Engineer: The target is a YhgA-like transposase from Peptostreptococcaceae: MDLTKIENLFNEEINFNELKQNTINYIKNLLENYKDTFLIECIDDLPEDMLFKDLDIEYNRTEIILNKDCKAKPSFRLVFKLINPITEDPLYIYEVEYNNSGEFSDEFLIDYYKSF

The starting binder is a nanobody, numbered sequentially along its chain: QVQLVESGGGLVQAGGTLKLSCAASGSTSNIYRMAWYRQAPGKQRELVASINDKGRPFYADSVKGRFTISKDNAENTLYLRMNSLKPEDTAVYYCKANANINGYNPSYWGQGTQVTVSS

Folding the sequences together gives this model.
Amino acid sequence: MDLTKIENLFNEEINFNELKQNTINYIKNLLENYKDTFLIECIDDLPEDMLFKDLDIEYNRTEIILNKDCKAKPSFRLVFKLINPITEDPLYIYEVEYNNSGEFSDEFLIDYYKSF
Amino acid sequence: QVQLVESGGGLVQAGGTLKLSCAASGSTSNIYRMAWYRQAPGKQRELVASINDKGRPFYADSVKGRFTISKDNAENTLYLRMNSLKPEDTAVYYCKANANINGYNPSYWGQGTQVTVSS
Repeated sequence: MDLTKIENLFNEEINFNELKQNTINYIKNLLENYKDTFLIECIDDLPEDMLFKDLDIEYNRTEIILNKDCKAKPSFRLVFKLINPITEDPLYIYEVEYNNSGEFSDEFLIDYYKSF
Repeated sequence: QVQLVESGGGLVQAGGTLKLSCAASGSTSNIYRMAWYRQAPGKQRELVASINDKGRPFYADSVKGRFTISKDNAENTLYLRMNSLKPEDTAVYYCKANANINGYNPSYWGQGTQVTVSS
């Protein structure tokens, strides 16, 4: 079994490099406009003098969700770290979910420590 | 698994008040955020209000000052109190819950409740 062959086919099918960059651009816009988004829920959790727009976005991994209950179609998520640019410590995991057709379907902001 | 059941929708005249409820059941201890979304015919589903596990809310600009989100943790029930309703608030309102289970981050949706605001 060679999962690299599966990875290559998946990345070609979704046009991975383009999708990743588009997703990063989406997250950048969300962080820049955080006051108008759900991110305002977490503003007091950031270090003093730090804003969401200051965070670095680092691609972490892709998760493919297969064999779902009730014959639901597959989906996948692009997973990123949101990183303090001064300390280089990750503060959050940001996940963007795409459905079986490659369309945006959901997103999640998770405290980095809860992701373990 | 988490099940979400919305209630409290209905027909109301402009300027009126409604209170929506979303009862959560099942494995609810891992829920860290709940939200109300709405979808009007022919439009995309949009976030209306949300609340995290610290009780901190977010409100869309279109509803600030008119809507109040709250959660009763003892009853595992999310509420949306909607005051000063406008015809533009007419939509199906959906409850959503975000959970974290050992790094798995599912979301759960209710089936929706209709709100209709007549002029």

Analyst: Every structure and binding outcome here is computed, and none is measured.

Engineer: The first trial is N105D. In the binder's CDR3, N105 hydrogen-bonds to target E95, bonds through its backbone to R77 and rests against I110. Would the swap hurt the binder's grip?

Analyst: Yes, it is predicted to weaken binding, so the starting design stays. No reliable pose emerges, but aspartate probably puts a repelling negative charge beside target E95.

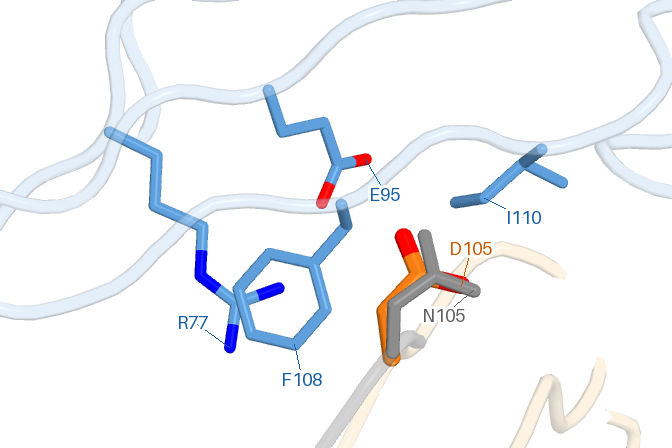
N105D beside target R77, E95, F108 and I110, with the old side chain gray, the new one orange and target residues blue. In every panel, a dashed line is a polar contact in that particular model; a bond that most other predictions lack is treated as absent in the text.

Engineer: Binder F58, in CDR2, lies against target D36, T37, F38, I40 and E41, while binder G103, in CDR3, grazes K114 and S115. Summarise the binding consequence of F58V with G103F.

Analyst: Greatly reduced predicted binding, with no dependable pose. Valine may be too small to cover that patch, though the added bulk at binder position 103 could also contribute.

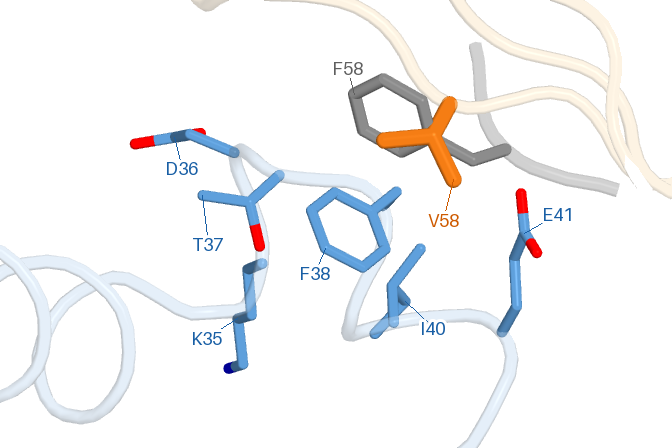
F58V with target K35, D36, T37, F38, I40 and E41.

Engineer: Binder R33, in CDR1, contacts target F38 and forms a salt bridge with E41. Binder S107, in CDR3, hydrogen-bonds to target D106 and touches F108. How's binding affected by R33I with S107F?

Analyst: Very negatively, in the prediction, and the binder's placement is uncertain. Neither new side chain can make those polar bonds, which is a plausible cause, but their effects can't be separated.

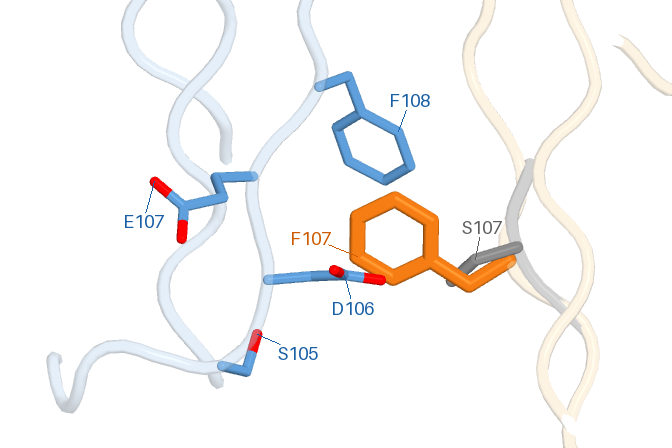
S107F laid onto the earlier design's pose, with target S105, D106, E107 and F108.

Engineer: Binder T28, in CDR1, has no steady contact, and P106, in CDR3, only brushes target R77. Would T28I with P106E hurt the grip?

Analyst: No, it is predicted to improve it, and this becomes the best design so far. Binder E106 forms a salt bridge with target K68. Binder N100 now meets target I110, while binder N105 shifts from I110 to F108. I28 still has no steady contact, so the charge pair is the likelier cause, though this trial alone can't assign credit.

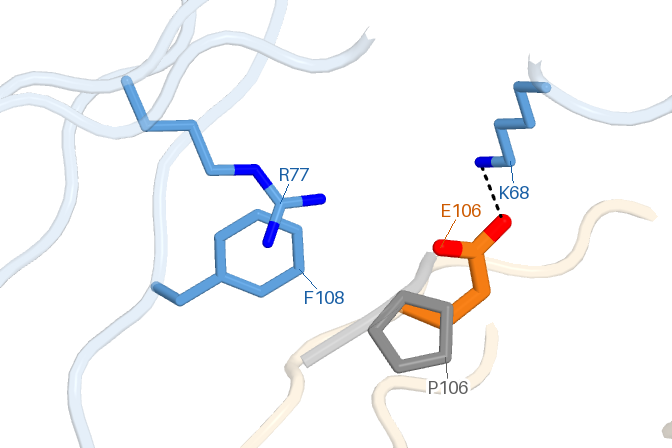
P106E with target K68, R77 and F108.

Engineer: Binder Y32, in CDR1, lightly touches target F108, L109 and I110. Summarise the consequence of Y32W.

Analyst: Reduced predicted binding. Tryptophan settles against target F108, but binder N100 loses target I110 and binder N105 loses its bond to E95. The larger ring may be displacing CDR3.

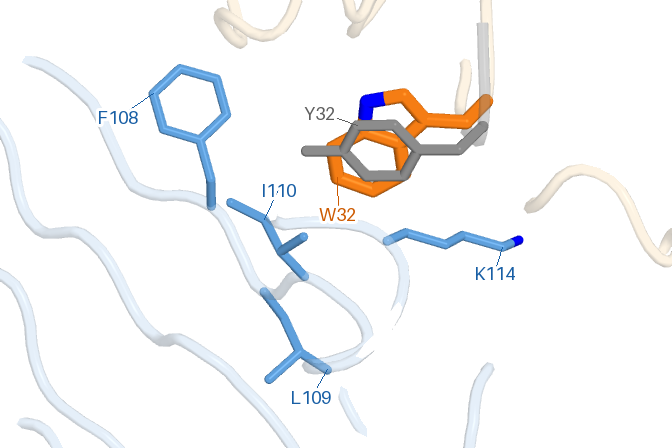
Y32W with target F108, L109, I110 and K114.

Engineer: How's binding affected by Y32M with R33H, replacing that lightly touching tyrosine and the arginine on target F38 and E41?

Analyst: Negatively, as modelled. M32 makes no steady contact, and H33 offers target E41 a hydrogen bond in place of the salt bridge. Binder N98 gains target F108 and binder Y104 gains I65 and R77, while N100 loses I110. The missing charge may outweigh those gains, although either swap could be responsible.

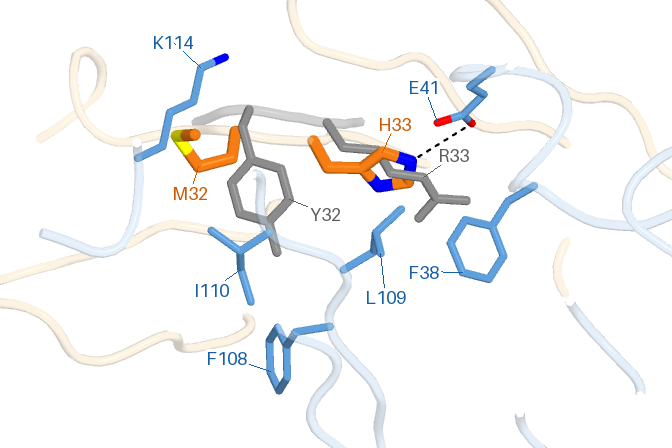
R33H and Y32M with target F38, E41, F108, L109, I110 and K114.

Engineer: Binder P57, in CDR2, only skims target I40 and E41. Would P57K hurt the grip?

Analyst: Yes, weaker binding is expected. Lysine skims the same residues, so the contacts don't explain it. Proline's rigidity may help position its neighbours.

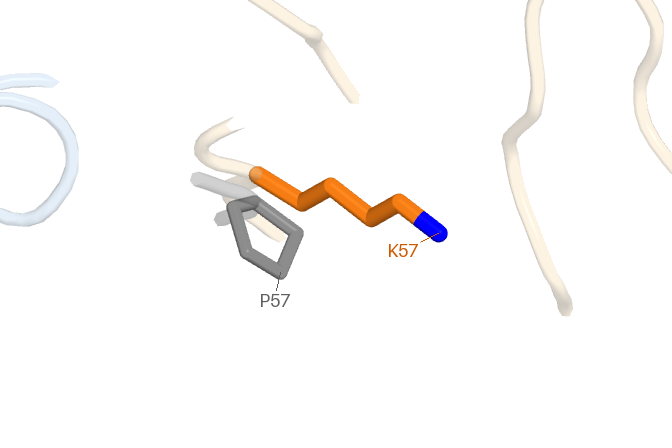
P57K, with no target residue close enough to be drawn.

Engineer: Summarise the consequence of F58L, which replaces the binder's ring lying across target D36, T37, F38, I40 and E41.

Analyst: Sharply reduced predicted binding, without a trustworthy pose. This single swap shows that the position matters in its own right. Leucine is hydrophobic too, so the patch seems to need a broad, flat aromatic face.

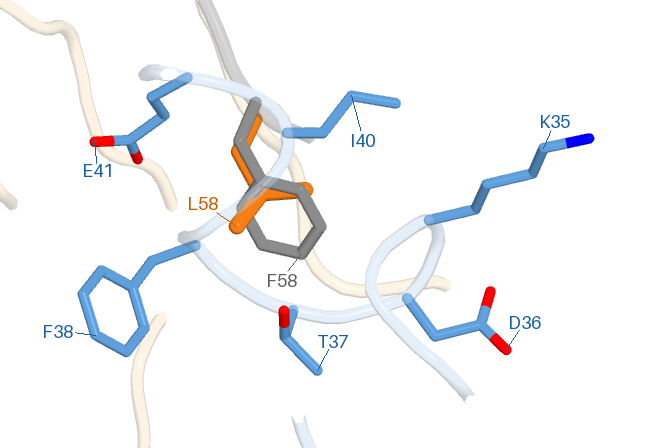
F58L with target K35, D36, T37, F38, I40 and E41.

Engineer: Binder S50, in CDR2, hydrogen-bonds to target E41, and binder N105 engages target R77, E95 and F108. How's binding affected by S50N with N105M?

Analyst: Very negatively, by prediction, with no settled pose to inspect. Asparagine may fit poorly beside target E41, and methionine gives up the side-chain bond to E95. Neither swap is tested alone.

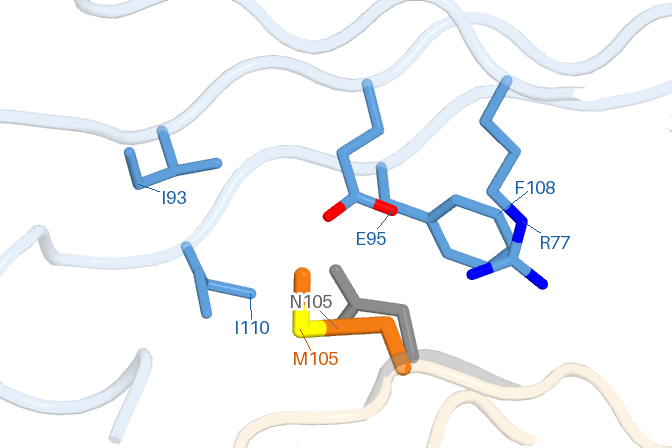
N105M with target R77, I93, E95, F108 and I110.

Engineer: Binder R33 contacts target F38 and pairs with E41, and binder R56, in CDR2, also leans on E41. Would R33I with R56H hurt the grip?

Analyst: Yes, predicted binding is far weaker, and no convincing pose remains. Removing two positive side chains probably spoils the match to this acidic helix, though each swap's share is unknown.

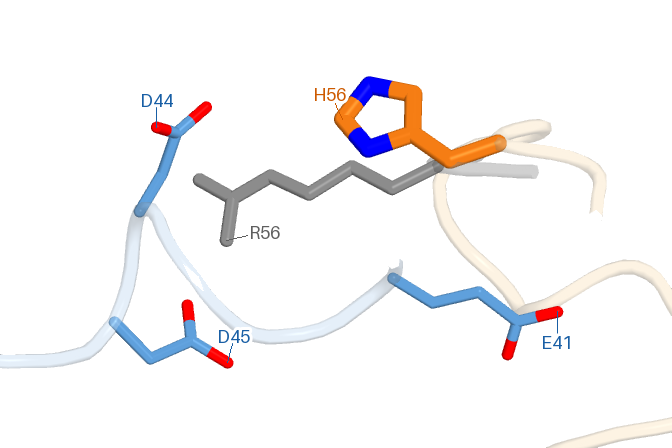
R56H with target E41, D44 and D45.

Engineer: Binder E106 has the salt bridge to target K68. How's binding affected by reverting it with E106P?

Analyst: Negatively, in the prediction, so E106 stays. Proline has no steady contact, binder N100 loses target I110, and binder N105 moves back from F108 to I110. Because I28 is still present, this isolates a benefit from the glutamate, perhaps through its charge or the way CDR3 sits.

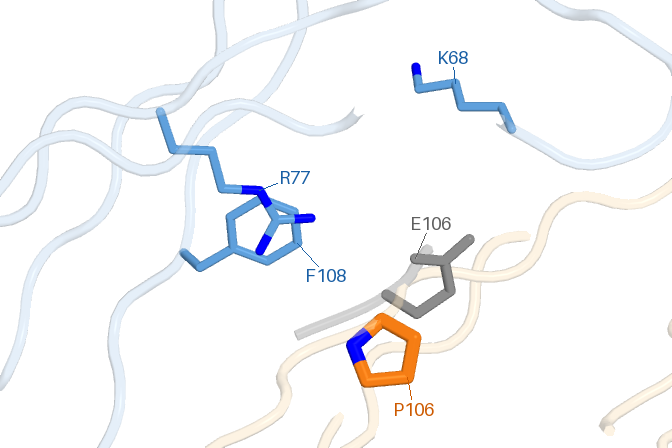
E106P with target K68, R77 and F108.

Engineer: Binder I51, in CDR2, has only glancing contact with target E41. Summarise the consequence of I51P.

Analyst: Greatly reduced predicted binding, with no reliable placement. Proline restricts the backbone and removes its amide hydrogen, so it may distort the stretch that presents binder S50 and N52 to target E41.

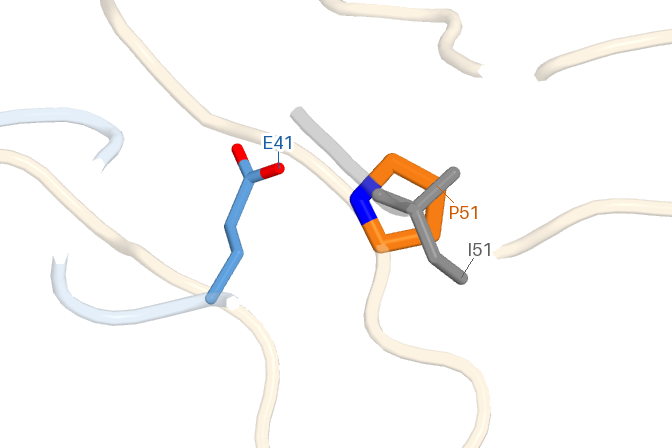
I51P with target E41.

Engineer: Binder N52, in CDR2, sits against target E41 and hydrogen-bonds to its backbone. How's binding affected by N52K?

Analyst: Very negatively, as computed. Lysine touches target E41 and C42 but lacks the backbone bond. The salt bridges from binder D53 to target K114 and from binder K54 to target D45 disappear, and binder R56 slides from E41 to I40. Even beside an acidic helix, added positive charge apparently can't make up for a disturbed fit.

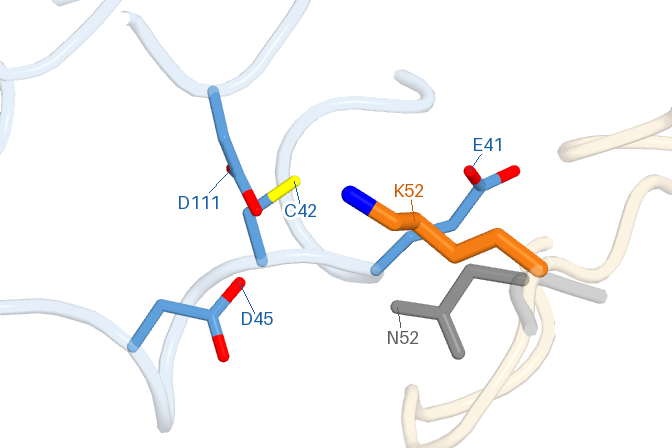
N52K with target E41, C42, D45 and D111.

Engineer: Would F58W hurt the grip? It enlarges the binder's ring on target D36, T37, F38, I40 and E41.

Analyst: Yes, it is predicted to weaken binding, though less than leucine does. Tryptophan keeps those contacts and adds a hydrogen bond to the backbone of target T37, but binder R33 loses its packing against E41. An aromatic ring seems to preserve the pose, while the larger one may crowd its neighbours.

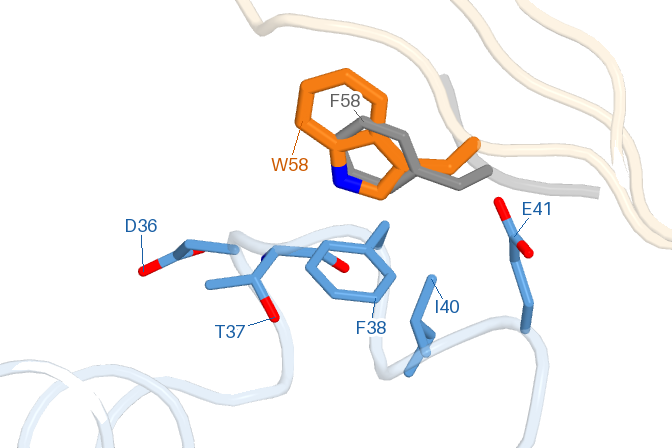
F58W with target D36, T37, F38, I40 and E41.

Engineer: Binder N105 bonds to target R77 and E95 and rests on F108. Summarise the consequence of N105L.

Analyst: Enhanced predicted binding, so L105 joins I28 and E106 in the best design so far. Leucine keeps the backbone bond to target R77 and nestles against E95, F108 and I110. Binder N100 trades target I110 for a hydrogen bond to the K114 backbone, and binder D53 loses its salt bridge to K114. Covering the hydrophobic patch is probably worth more than the hydrogen bond to E95.

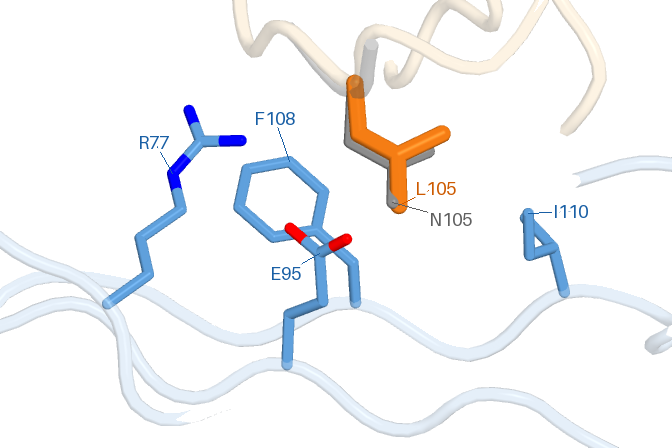
N105L with target R77, E95, F108 and I110.

Engineer: Binder L105 now covers that patch, while binder E106 only grazes target R77 and F108 in this design. How's binding affected by L105W with E106I?

Analyst: Very negatively, the prediction says. Tryptophan keeps target R77, F108 and I110 and reaches K114 and S115, but leaves E95. Isoleucine remains at the margin. Binder Y32, N100 and S107 lose their contacts with target I110, K114 and F108, respectively. The bulky ring may lever them away, though losing the glutamate could matter too.

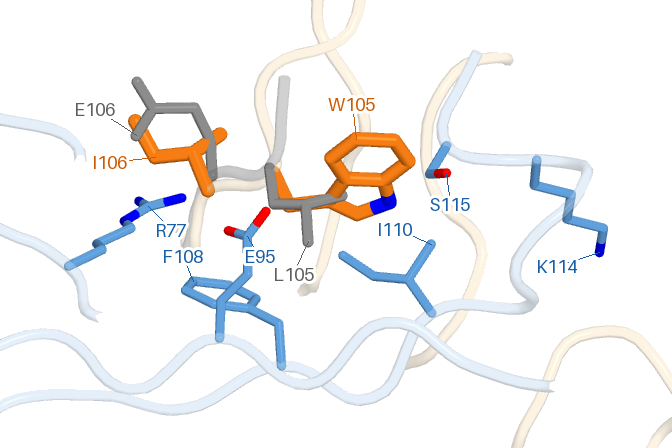
L105W and E106I with target R77, E95, F108, I110, K114 and S115.

Engineer: In the best design so far, binder Y32 lies against target I110. Would Y32F hurt the grip?

Analyst: Yes, modelled binding weakens. Phenylalanine still meets target I110, and binder N98 gains F108, so the contacts don't account for the loss. The hydroxyl seems useful, but its role is unclear.

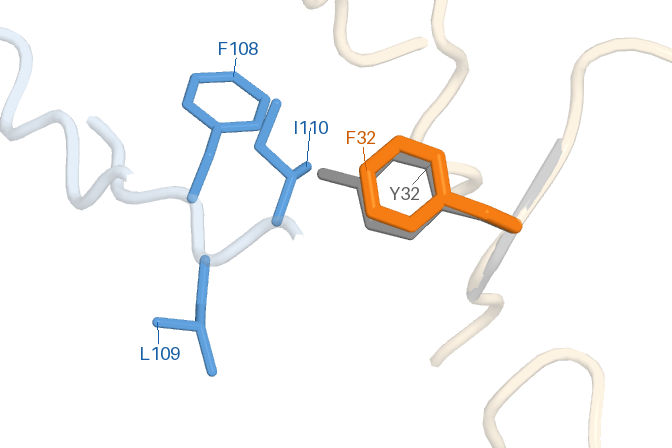
Y32F with target F108, L109 and I110.

Engineer: Summarise the consequence of Y32F with L105N, changing the binder's tyrosine on target I110 and its leucine on E95, F108 and I110.

Analyst: Reduced predicted binding. F32 keeps target I110, and N105 regains the bond to E95 while retaining R77, F108 and I110. Binder N98 and Y104 gain contacts, but N100 loses target K114 and S107 loses F108. This fits the single swaps, which favor tyrosine and leucine here.

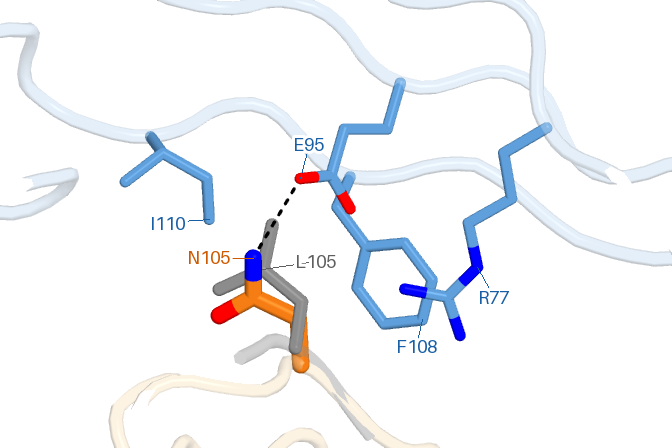
L105N with target R77, E95, F108 and I110.

Engineer: Which design is best overall?

Analyst: The one carrying T28I, N105L and P106E. It is predicted to bind far better than the start, with moderate confidence in the modelled interface. Its sequence is: QVQLVESGGGLVQAGGTLKLSCAASGSISNIYRMAWYRQAPGKQRELVASINDKGRPFYADSVKGRFTISKDNAENTLYLRMNSLKPEDTAVYYCKANANINGYLESYWGQGTQVTVSS

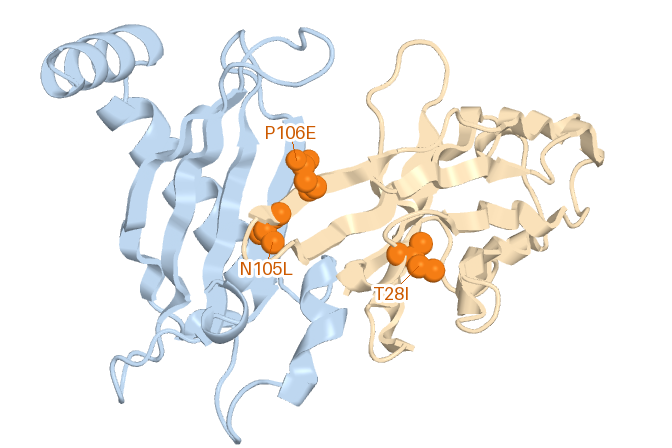
The whole final complex, with the target pale blue, the binder pale orange and the side chains that differ from the start as orange spheres.

Engineer: What does this target want from a binder?

Analyst: The predictions favor a hold on two surfaces. At the target's acidic helix, they favor positive side chains, with binder R33 pairing with target E41 and binder K54 and R56 with D45. Short polar residues at binder positions 50 and 52 supply hydrogen bonds to E41. Binder position 58 does best with phenylalanine, ahead of both tryptophan and leucine.

On the target's strands, they favor a medium-sized hydrophobic side chain, leucine, at binder position 105 over target F108 and I110, with tyrosine at binder position 32. Binder K96 and S107 bond to target D106, though neither is tested alone. Glutamate is favored over proline at binder position 106, even though its salt bridge to target K68 doesn't persist in the final model. Binder I28 has no demonstrated role.

The predictions argue against a negative charge facing target E95, removing the arginines around target E41, oversized side chains at binder positions 32, 52 and 58, and disturbing the CDR2 backbone by adding proline at 51 or removing it at 57.